# A nanobody against an acidic surface with nonpolar patches

This site on a Corynebacterium DUF4352 domain-containing protein posed a mixed chemical problem. Aspartates and glutamates, which are costly to strip of water, lay among aromatic rings, leucines and prolines, which favor burial. A binder had to cover the nonpolar groups while leaving the charges paired or solvated.

Target sequence: MKKLLPILAIPLALTACSNDAEPDNTPSTEAKASETTSAAPTESAEEEREIGEELQLGSNASDDVTFKVTDITLGEECKYGTHNYADQPYDLEGAQYLQITAEVDAKKVASDGGKDSVQLEDPEFSDEDGYTQPALPAVDCRDADDGHETWTTTINNGEKKRIYGAYEVPQGLKQITIDRYTFNLEGK

Starting nanobody: QGQLVESGGGLVQPGGSLRLSCADAGDTFSSYSLAWYRQAPGKERELVARINKKGSTAYADFVKGRFTISRDNAKSTLYLQMNSLKPEDTAMYYCARIRISPSLTIDIYWGQGTRVTVSA

A model of the two together, with the target as the first chain:
């Protein structure tokens, strides 16, 4: 049981769910999905999620806390500018900024009965061998100045907030995990 | 794989200055970007400043001109000059070597920390 965030290594394909003896044949996408380098097009909780989709934050079914990713971008420029303490922008040396905005609506935080707040964690991704890597906060990017709060801000019971986070990630990254949901980065 | 050793922390009054040093006993210092982090009691560790292999620097917003990160590759030493210190700067300060690689890995190697206390 476990929150063992099983990142990509496990599921990507045809493979399935075994409880059904048959390999799920979602290969129809694979007709296109040329090579299932990975598994199946998992279709539900494990599928890639879309920007704009409303998702449950955390796994406690007694909570009524949702979030919605509203934007994801990759690039070398900070959305709200950079701090100007040095003469030049920080040289990422081949890394890039991953920038995310989201809305969180904590209508009811019922976890354990002792606390009345939640927060998002920094996003994560899988390295080429399948091990989880947390994204590195991008300190050079300024905080938002349009009402978005810091990505990891505390969100109390009954609050609704917009949040922004900027992270330094490797080039070539194709997916990012936010909470427990995976988002596709192609084209971003 | 060298060990990072911080020094220069101590007790200082508000408005004072300290210079932190981080010596790398290894032989690959110049091939990493470097950072200072800090962790106040009960809080998570937070980035204070970064400096990359070419000397490009970045600072957290709360620093705002009070601190200066620098590196001396010939001496394998990272520095943080801290001026105009405030009680809120009280924390354990850690240096780190950082490498983000094309294999989608972020490697961070931490020092043991040096304590900075700012109080009247």

Nothing here was measured: the structures were computed, and every binding outcome was inferred from them. Residues are numbered sequentially along each chain, not by an antibody scheme.

The nanobody's CDR2 loop lay against target Tyr85, Tyr90, Asp91 and Glu93, while CDR3 covered target Phe125, Leu136 and Pro170. Each mutant was built on and compared with the baseline, the best design up to that point.

## The CDR2 and CDR3 contact surfaces

The first mutant had alanine in place of Leu104, a CDR3 residue that rested against target Asp127, Glu128, Pro170 and Leu173. It was predicted to bind far worse and could not be placed reliably on the target. A methyl group probably left too much of this patch unfilled.

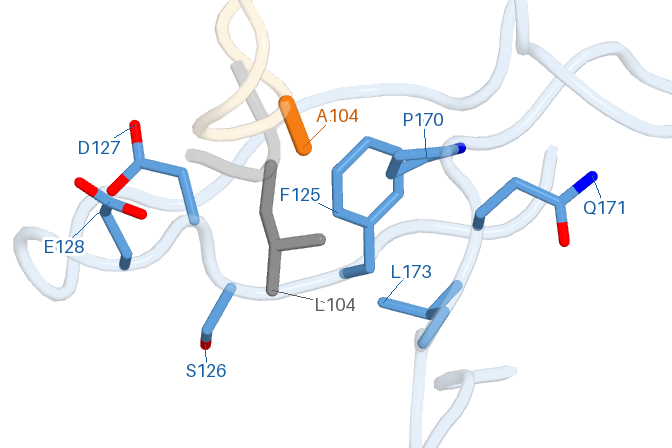
Alanine (orange) in place of Leu104 (gray), with target residues including Asp127, Glu128, Pro170 and Leu173 in blue. Only one of the repeated predictions is pictured each time, with dashes for its possible hydrogen bonds; some don't hold up in repeat predictions, and the text doesn't count them.

Next came asparagine in place of Ala58, which sat in CDR2 against target Tyr90 and Asp140. Predicted binding was much worse, with no dependable pose. The space may have been too tight for an amide.

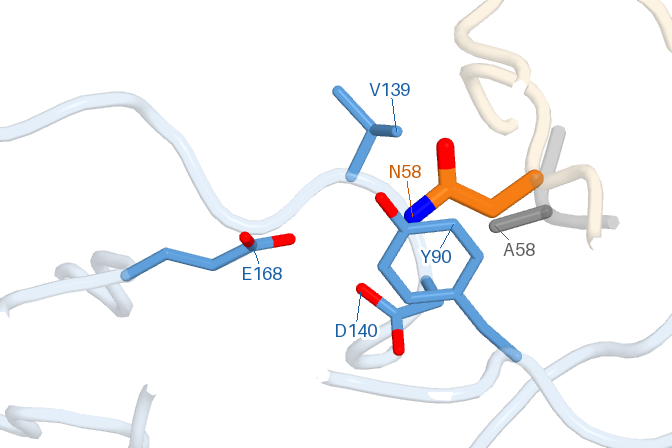
Asparagine in place of Ala58, near target Tyr90, Val139 and Asp140.

One mutant combined asparagine in place of Lys54, threonine in place of Leu104 and phenylalanine in place of Ile106. Lys54 had grazed target Asp91 and Glu93, and Leu104 had covered the patch by target Pro170. Ile106 had touched target Phe125 and Leu136, its backbone hydrogen-bonding to Gln133. The combination was predicted to bind far worse, and its placement was uncertain. Losing the leucine might have sufficed, but the effects could not be separated.

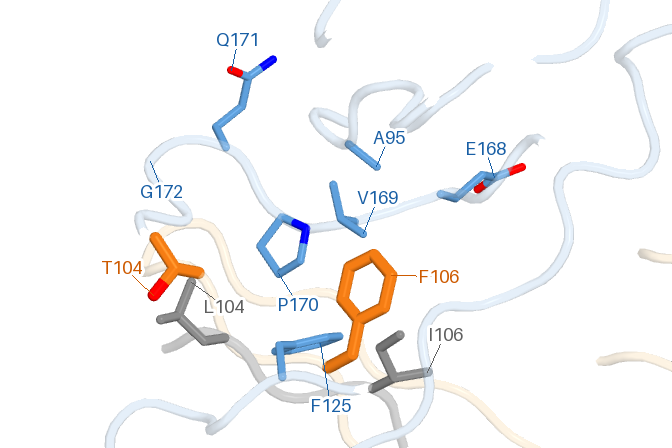
Phenylalanine in place of Ile106 and threonine in place of Leu104, with target Phe125, Glu168 and Pro170.

Valine in place of Tyr59 removed a CDR2 ring that leaned on target Tyr85. This mutant was expected to bind much worse, and no clear pose emerged. Short and branched near the backbone, valine may have lacked the reach to meet the target's ring.

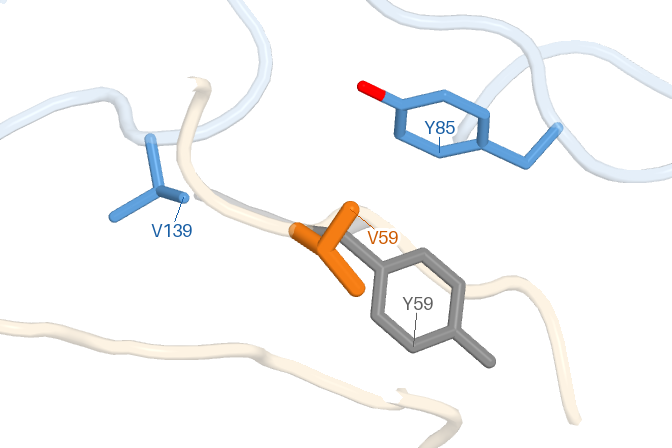
Valine in place of Tyr59, beside target Tyr85 and Val139.

Tyrosine in place of Ile100 altered a CDR3 residue nestled among target Ala95, Leu136, Glu168 and Pro170. The prediction was for far worse binding, without a trustworthy complex. The rigid ring was probably too large for that hollow.

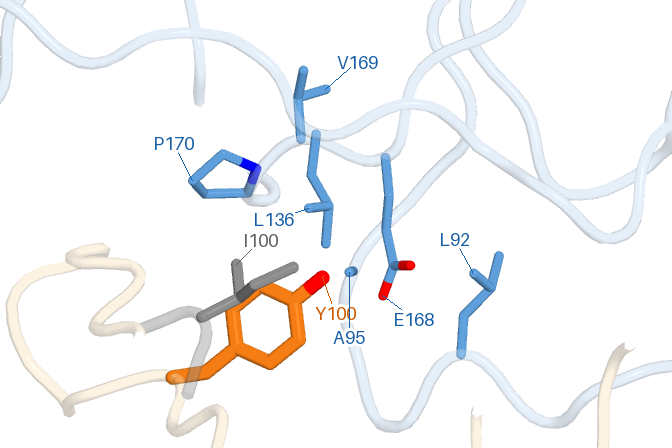
Tyrosine in place of Ile100, overlaid on the baseline pose among target Ala95, Leu136, Glu168 and Pro170.

Another mutant carried arginine in place of Ala58, valine in place of Tyr59 and lysine in place of Ile106. On the target, the alanine had met Tyr90 and Asp140, the tyrosine Tyr85, and the isoleucine Phe125, Gln133 and Leu136. Computed binding was much worse, and the pose was unresolved. The valine had already been harmful alone, so little could be concluded about either new charge.

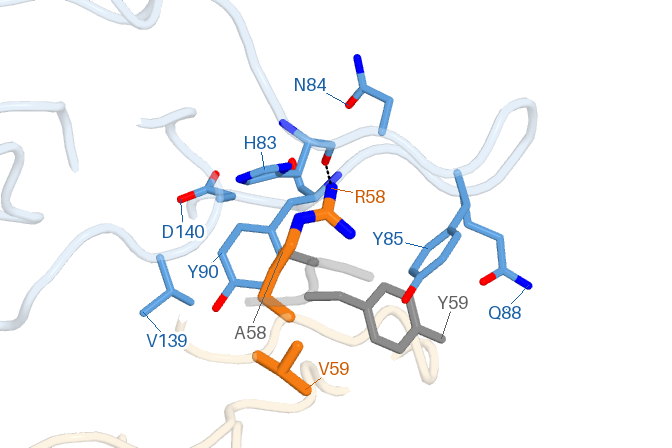
Arginine in place of Ala58 and valine in place of Tyr59, near target Tyr85, Tyr90 and Asp140.

Glycine in place of Ser56 came with isoleucine in place of Tyr59 and leucine in place of Ile106. Ser56, in CDR2, had touched target Asp91 and hydrogen-bonded to its backbone. Tyr59 had faced target Tyr85, and Ile106 target Phe125 and Leu136. Together the edits gave far worse predicted binding and no reliable pose. The missing hydroxyl and another beta-branched residue at 59 were both plausible causes.

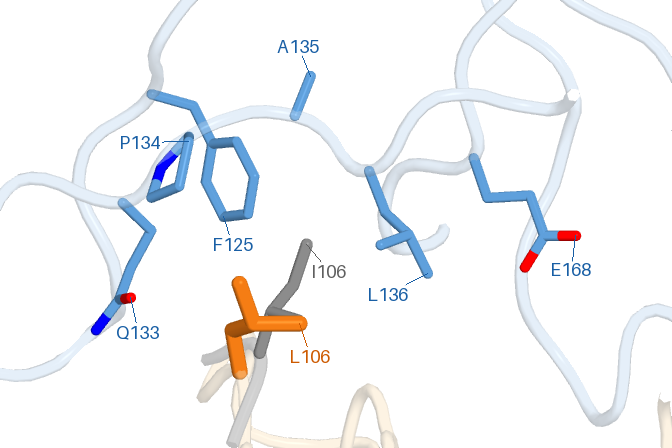
Leucine in place of Ile106, with target Phe125, Gln133 and Leu136.

## Along the target's loops

Alanine in place of Ser56 removed only the hydroxyl that bonded to the backbone of target Asp91. The mutant was predicted to bind much worse, and its contacts could not be assigned. This suggested that the hydrogen bond helped hold CDR2 in position.

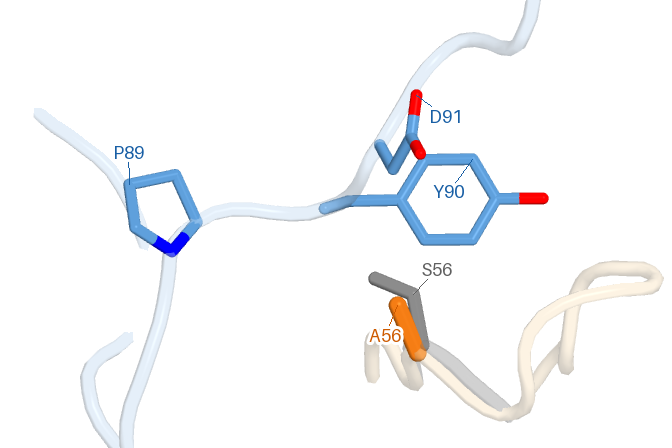
Alanine in place of Ser56, overlaid on the baseline pose beside target Pro89, Tyr90 and Asp91.

Arginine in place of Ser103 changed a CDR3 residue that touched target Glu128 and shared a backbone-to-backbone hydrogen bond with it. This mutant was predicted to bind better and became the baseline. Arginine still lay against that glutamate but traded the backbone bond for a salt bridge, and the charge pairing probably explained the gain.

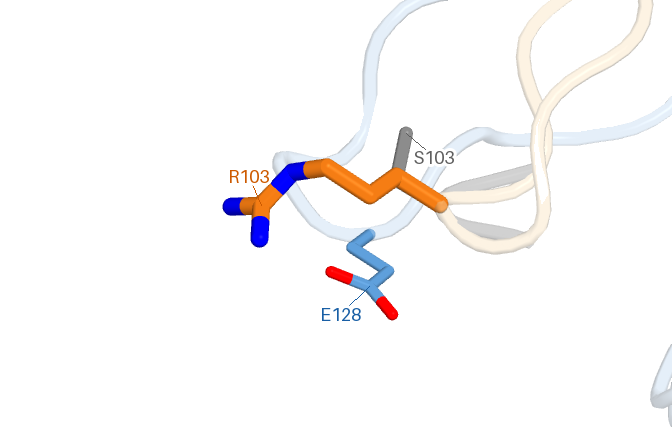
Arginine in place of Ser103, with target Glu128.

The next mutant had tyrosine in place of Lys54, arginine in place of Ser56 and valine in place of Ile100. On the target, the lysine had skimmed Asp91 and Glu93, the serine had bonded to Asp91, and the isoleucine had contacted Ala95, Glu168 and Pro170. Binding was predicted to be far worse, with no convincing pose. Loss of the serine hydroxyl was a likely contributor, although the other edits could also have mattered.

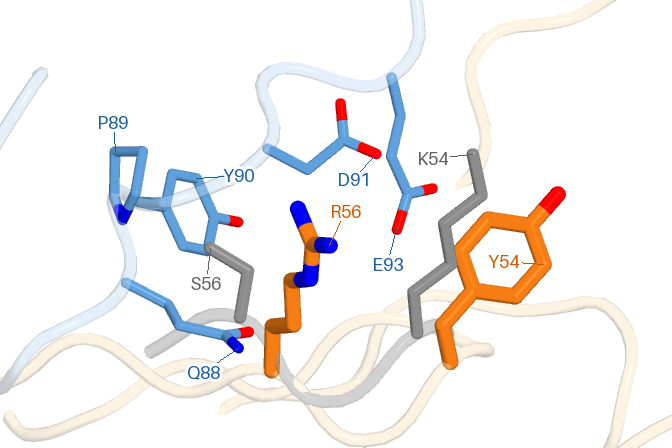
Arginine in place of Ser56 and tyrosine in place of Lys54, near target Tyr90, Asp91 and Glu93.

Arginine in place of Ser101 enlarged a CDR3 residue that only brushed target Pro170. Modelled binding was much worse, and the nanobody's position became uncertain. The serine's slight contact did not explain so large a loss.

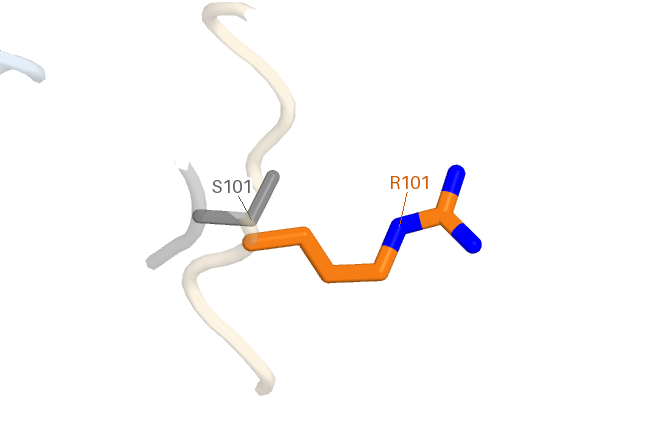
Arginine in place of Ser101, with no target residue near enough to draw.

Glutamine in place of Tyr59 replaced the ring that, in this baseline, contacted target Tyr85 and Ala86. Predicted binding was better, and the edit joined Arg103 in the baseline. Glutamine kept the contact with target Tyr85, while binder Ala60 newly met target Val139. Longer than valine and unbranched near the backbone, glutamine may have reached the ring while letting its neighbor settle closer.

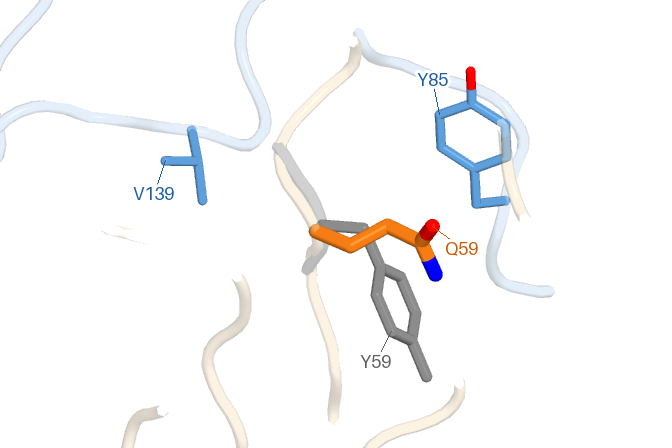
Glutamine in place of Tyr59, with the previous binder overlaid on the new pose near target Tyr85 and Val139.

## CDR3 around target Leu136 and Glu128

Glutamate in place of Ile98 was combined with valine in place of Ile106 and valine in place of Ile108. All three isoleucines had touched target Leu136, the last only faintly, and Ile106 had also engaged target Phe125, Gln133 and Ala135. The mutant was predicted to bind better, so all three edits were carried forward.

Glu98 still lay on target Leu136, and Val108 remained at its fringe. Val106 exchanged target Ala135 for Pro134 and kept its other contacts. Elsewhere, binder Arg50 moved its hydrogen bond from target Tyr90 to the backbone of target Pro137, which binder Leu47 now also touched, and binder Ser56 met target Tyr90. The interface may have settled into a closer fit, but no single edit could be credited.

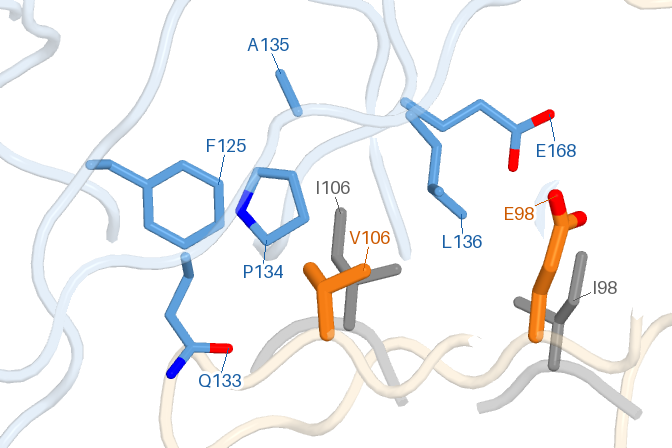
Valine in place of Ile106 and glutamate in place of Ile98, with target Phe125, Pro134 and Leu136.

Tyrosine in place of Leu104 put a ring where leucine had met target Asp127, Glu128, Pro170 and Leu173. The result was far worse predicted binding. Tyrosine reached target Phe125 and hydrogen-bonded to the backbone of target Gly172, but lost Leu173. Contact with target Gln133 also passed from binder Thr105 to Val106. The new interactions apparently did not make up for a poorer fit.

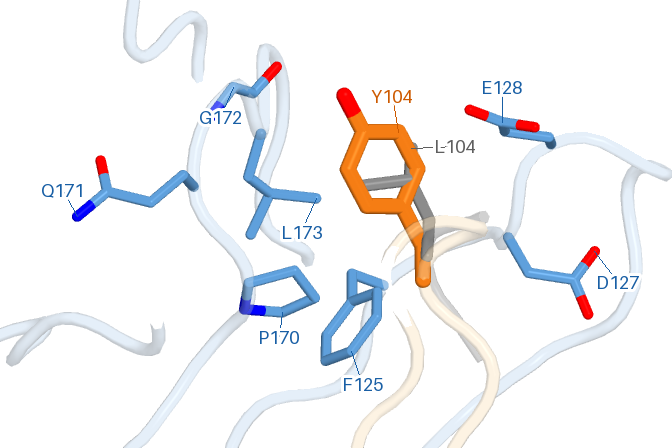
Tyrosine in place of Leu104, among target Phe125, Pro170, Gly172 and Leu173.

Tryptophan in place of Glu98 changed a side chain resting on target Leu136. This mutant was expected to bind much worse. Tryptophan kept that contact, but the pose shifted. Binder Arg50 gained a salt bridge to target Asp140, while both it and binder Leu47 lost target Pro137, and binder Ser56 left target Tyr90. The bulky indole probably pushed the nanobody out of its seat.

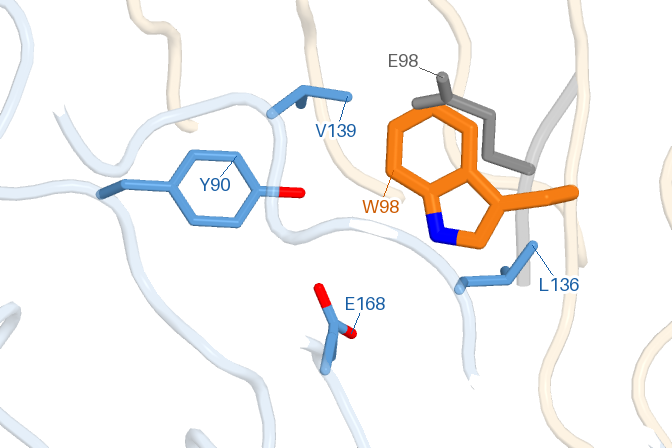
Tryptophan in place of Glu98, with the previous binder overlaid on the new pose near target Tyr90, Leu136 and Val139.

Serine in place of Arg103 restored the original residue, removing the salt bridge to target Glu128. Predicted binding was about the same, and the baseline kept arginine. Serine regained the backbone hydrogen bond with that glutamate, while binder Leu104 lost touch with target Leu173. Arginine's earlier advantage therefore seemed to depend on the surrounding sequence.

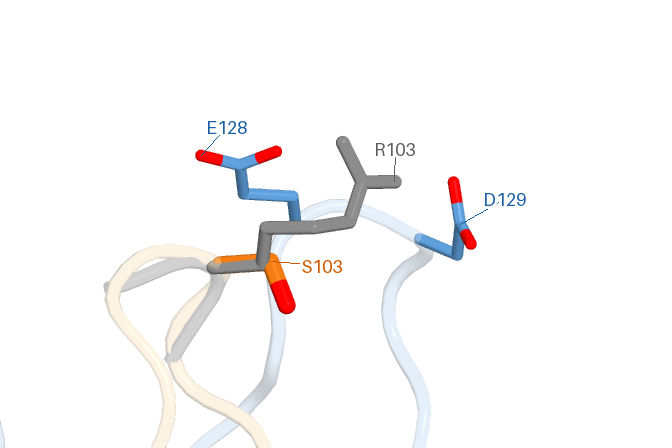
Serine in place of Arg103, beside target Glu128 and Asp129.

## The whole interface

The best design carried Gln59, Glu98, Arg103, Val106 and Val108. It was predicted to bind far better than the starting nanobody, with a confidently modelled interface.

Final sequence: QGQLVESGGGLVQPGGSLRLSCADAGDTFSSYSLAWYRQAPGKERELVARINKKGSTAQADFVKGRFTISRDNAKSTLYLQMNSLKPEDTAMYYCARERISPRLTVDVYWGQGTRVTVSA

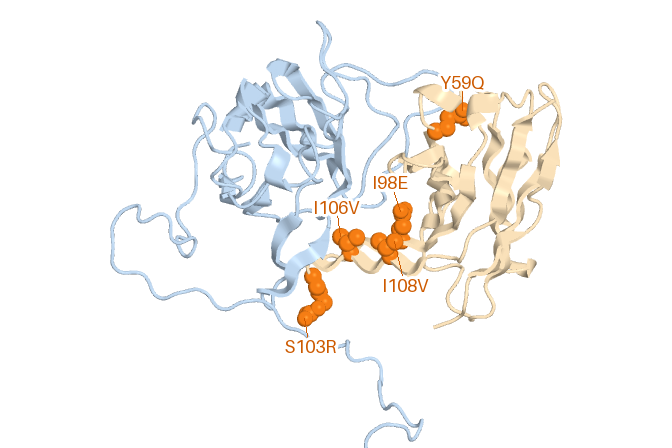
The final complex, with the target pale blue, the binder pale orange and the side chains that differ from the start as orange spheres.

In CDR3, the predictions favored medium-sized aliphatic side chains on the nonpolar patches: Ile100 between target Leu136 and Pro170, and Leu104 against target Pro170 and Leu173. Glu98, Val106 and Val108 were supported only as a set. At binder position 103, either arginine or serine ultimately served to engage target Glu128.

In CDR2, they favored a hydroxyl at 56 for the backbone of target Asp91, a small residue at 58, and glutamine at 59 against target Tyr85. Binder Arg50 paired with target Glu168, although it was never edited.

The predictions argued against large aromatic rings at binder positions 98, 100 and 104, alanine at 56 or 104, asparagine at 58, valine at 59 and arginine at 101. Despite the site's acidity, they favored close steric fit and well-placed polar groups more consistently than added positive charge.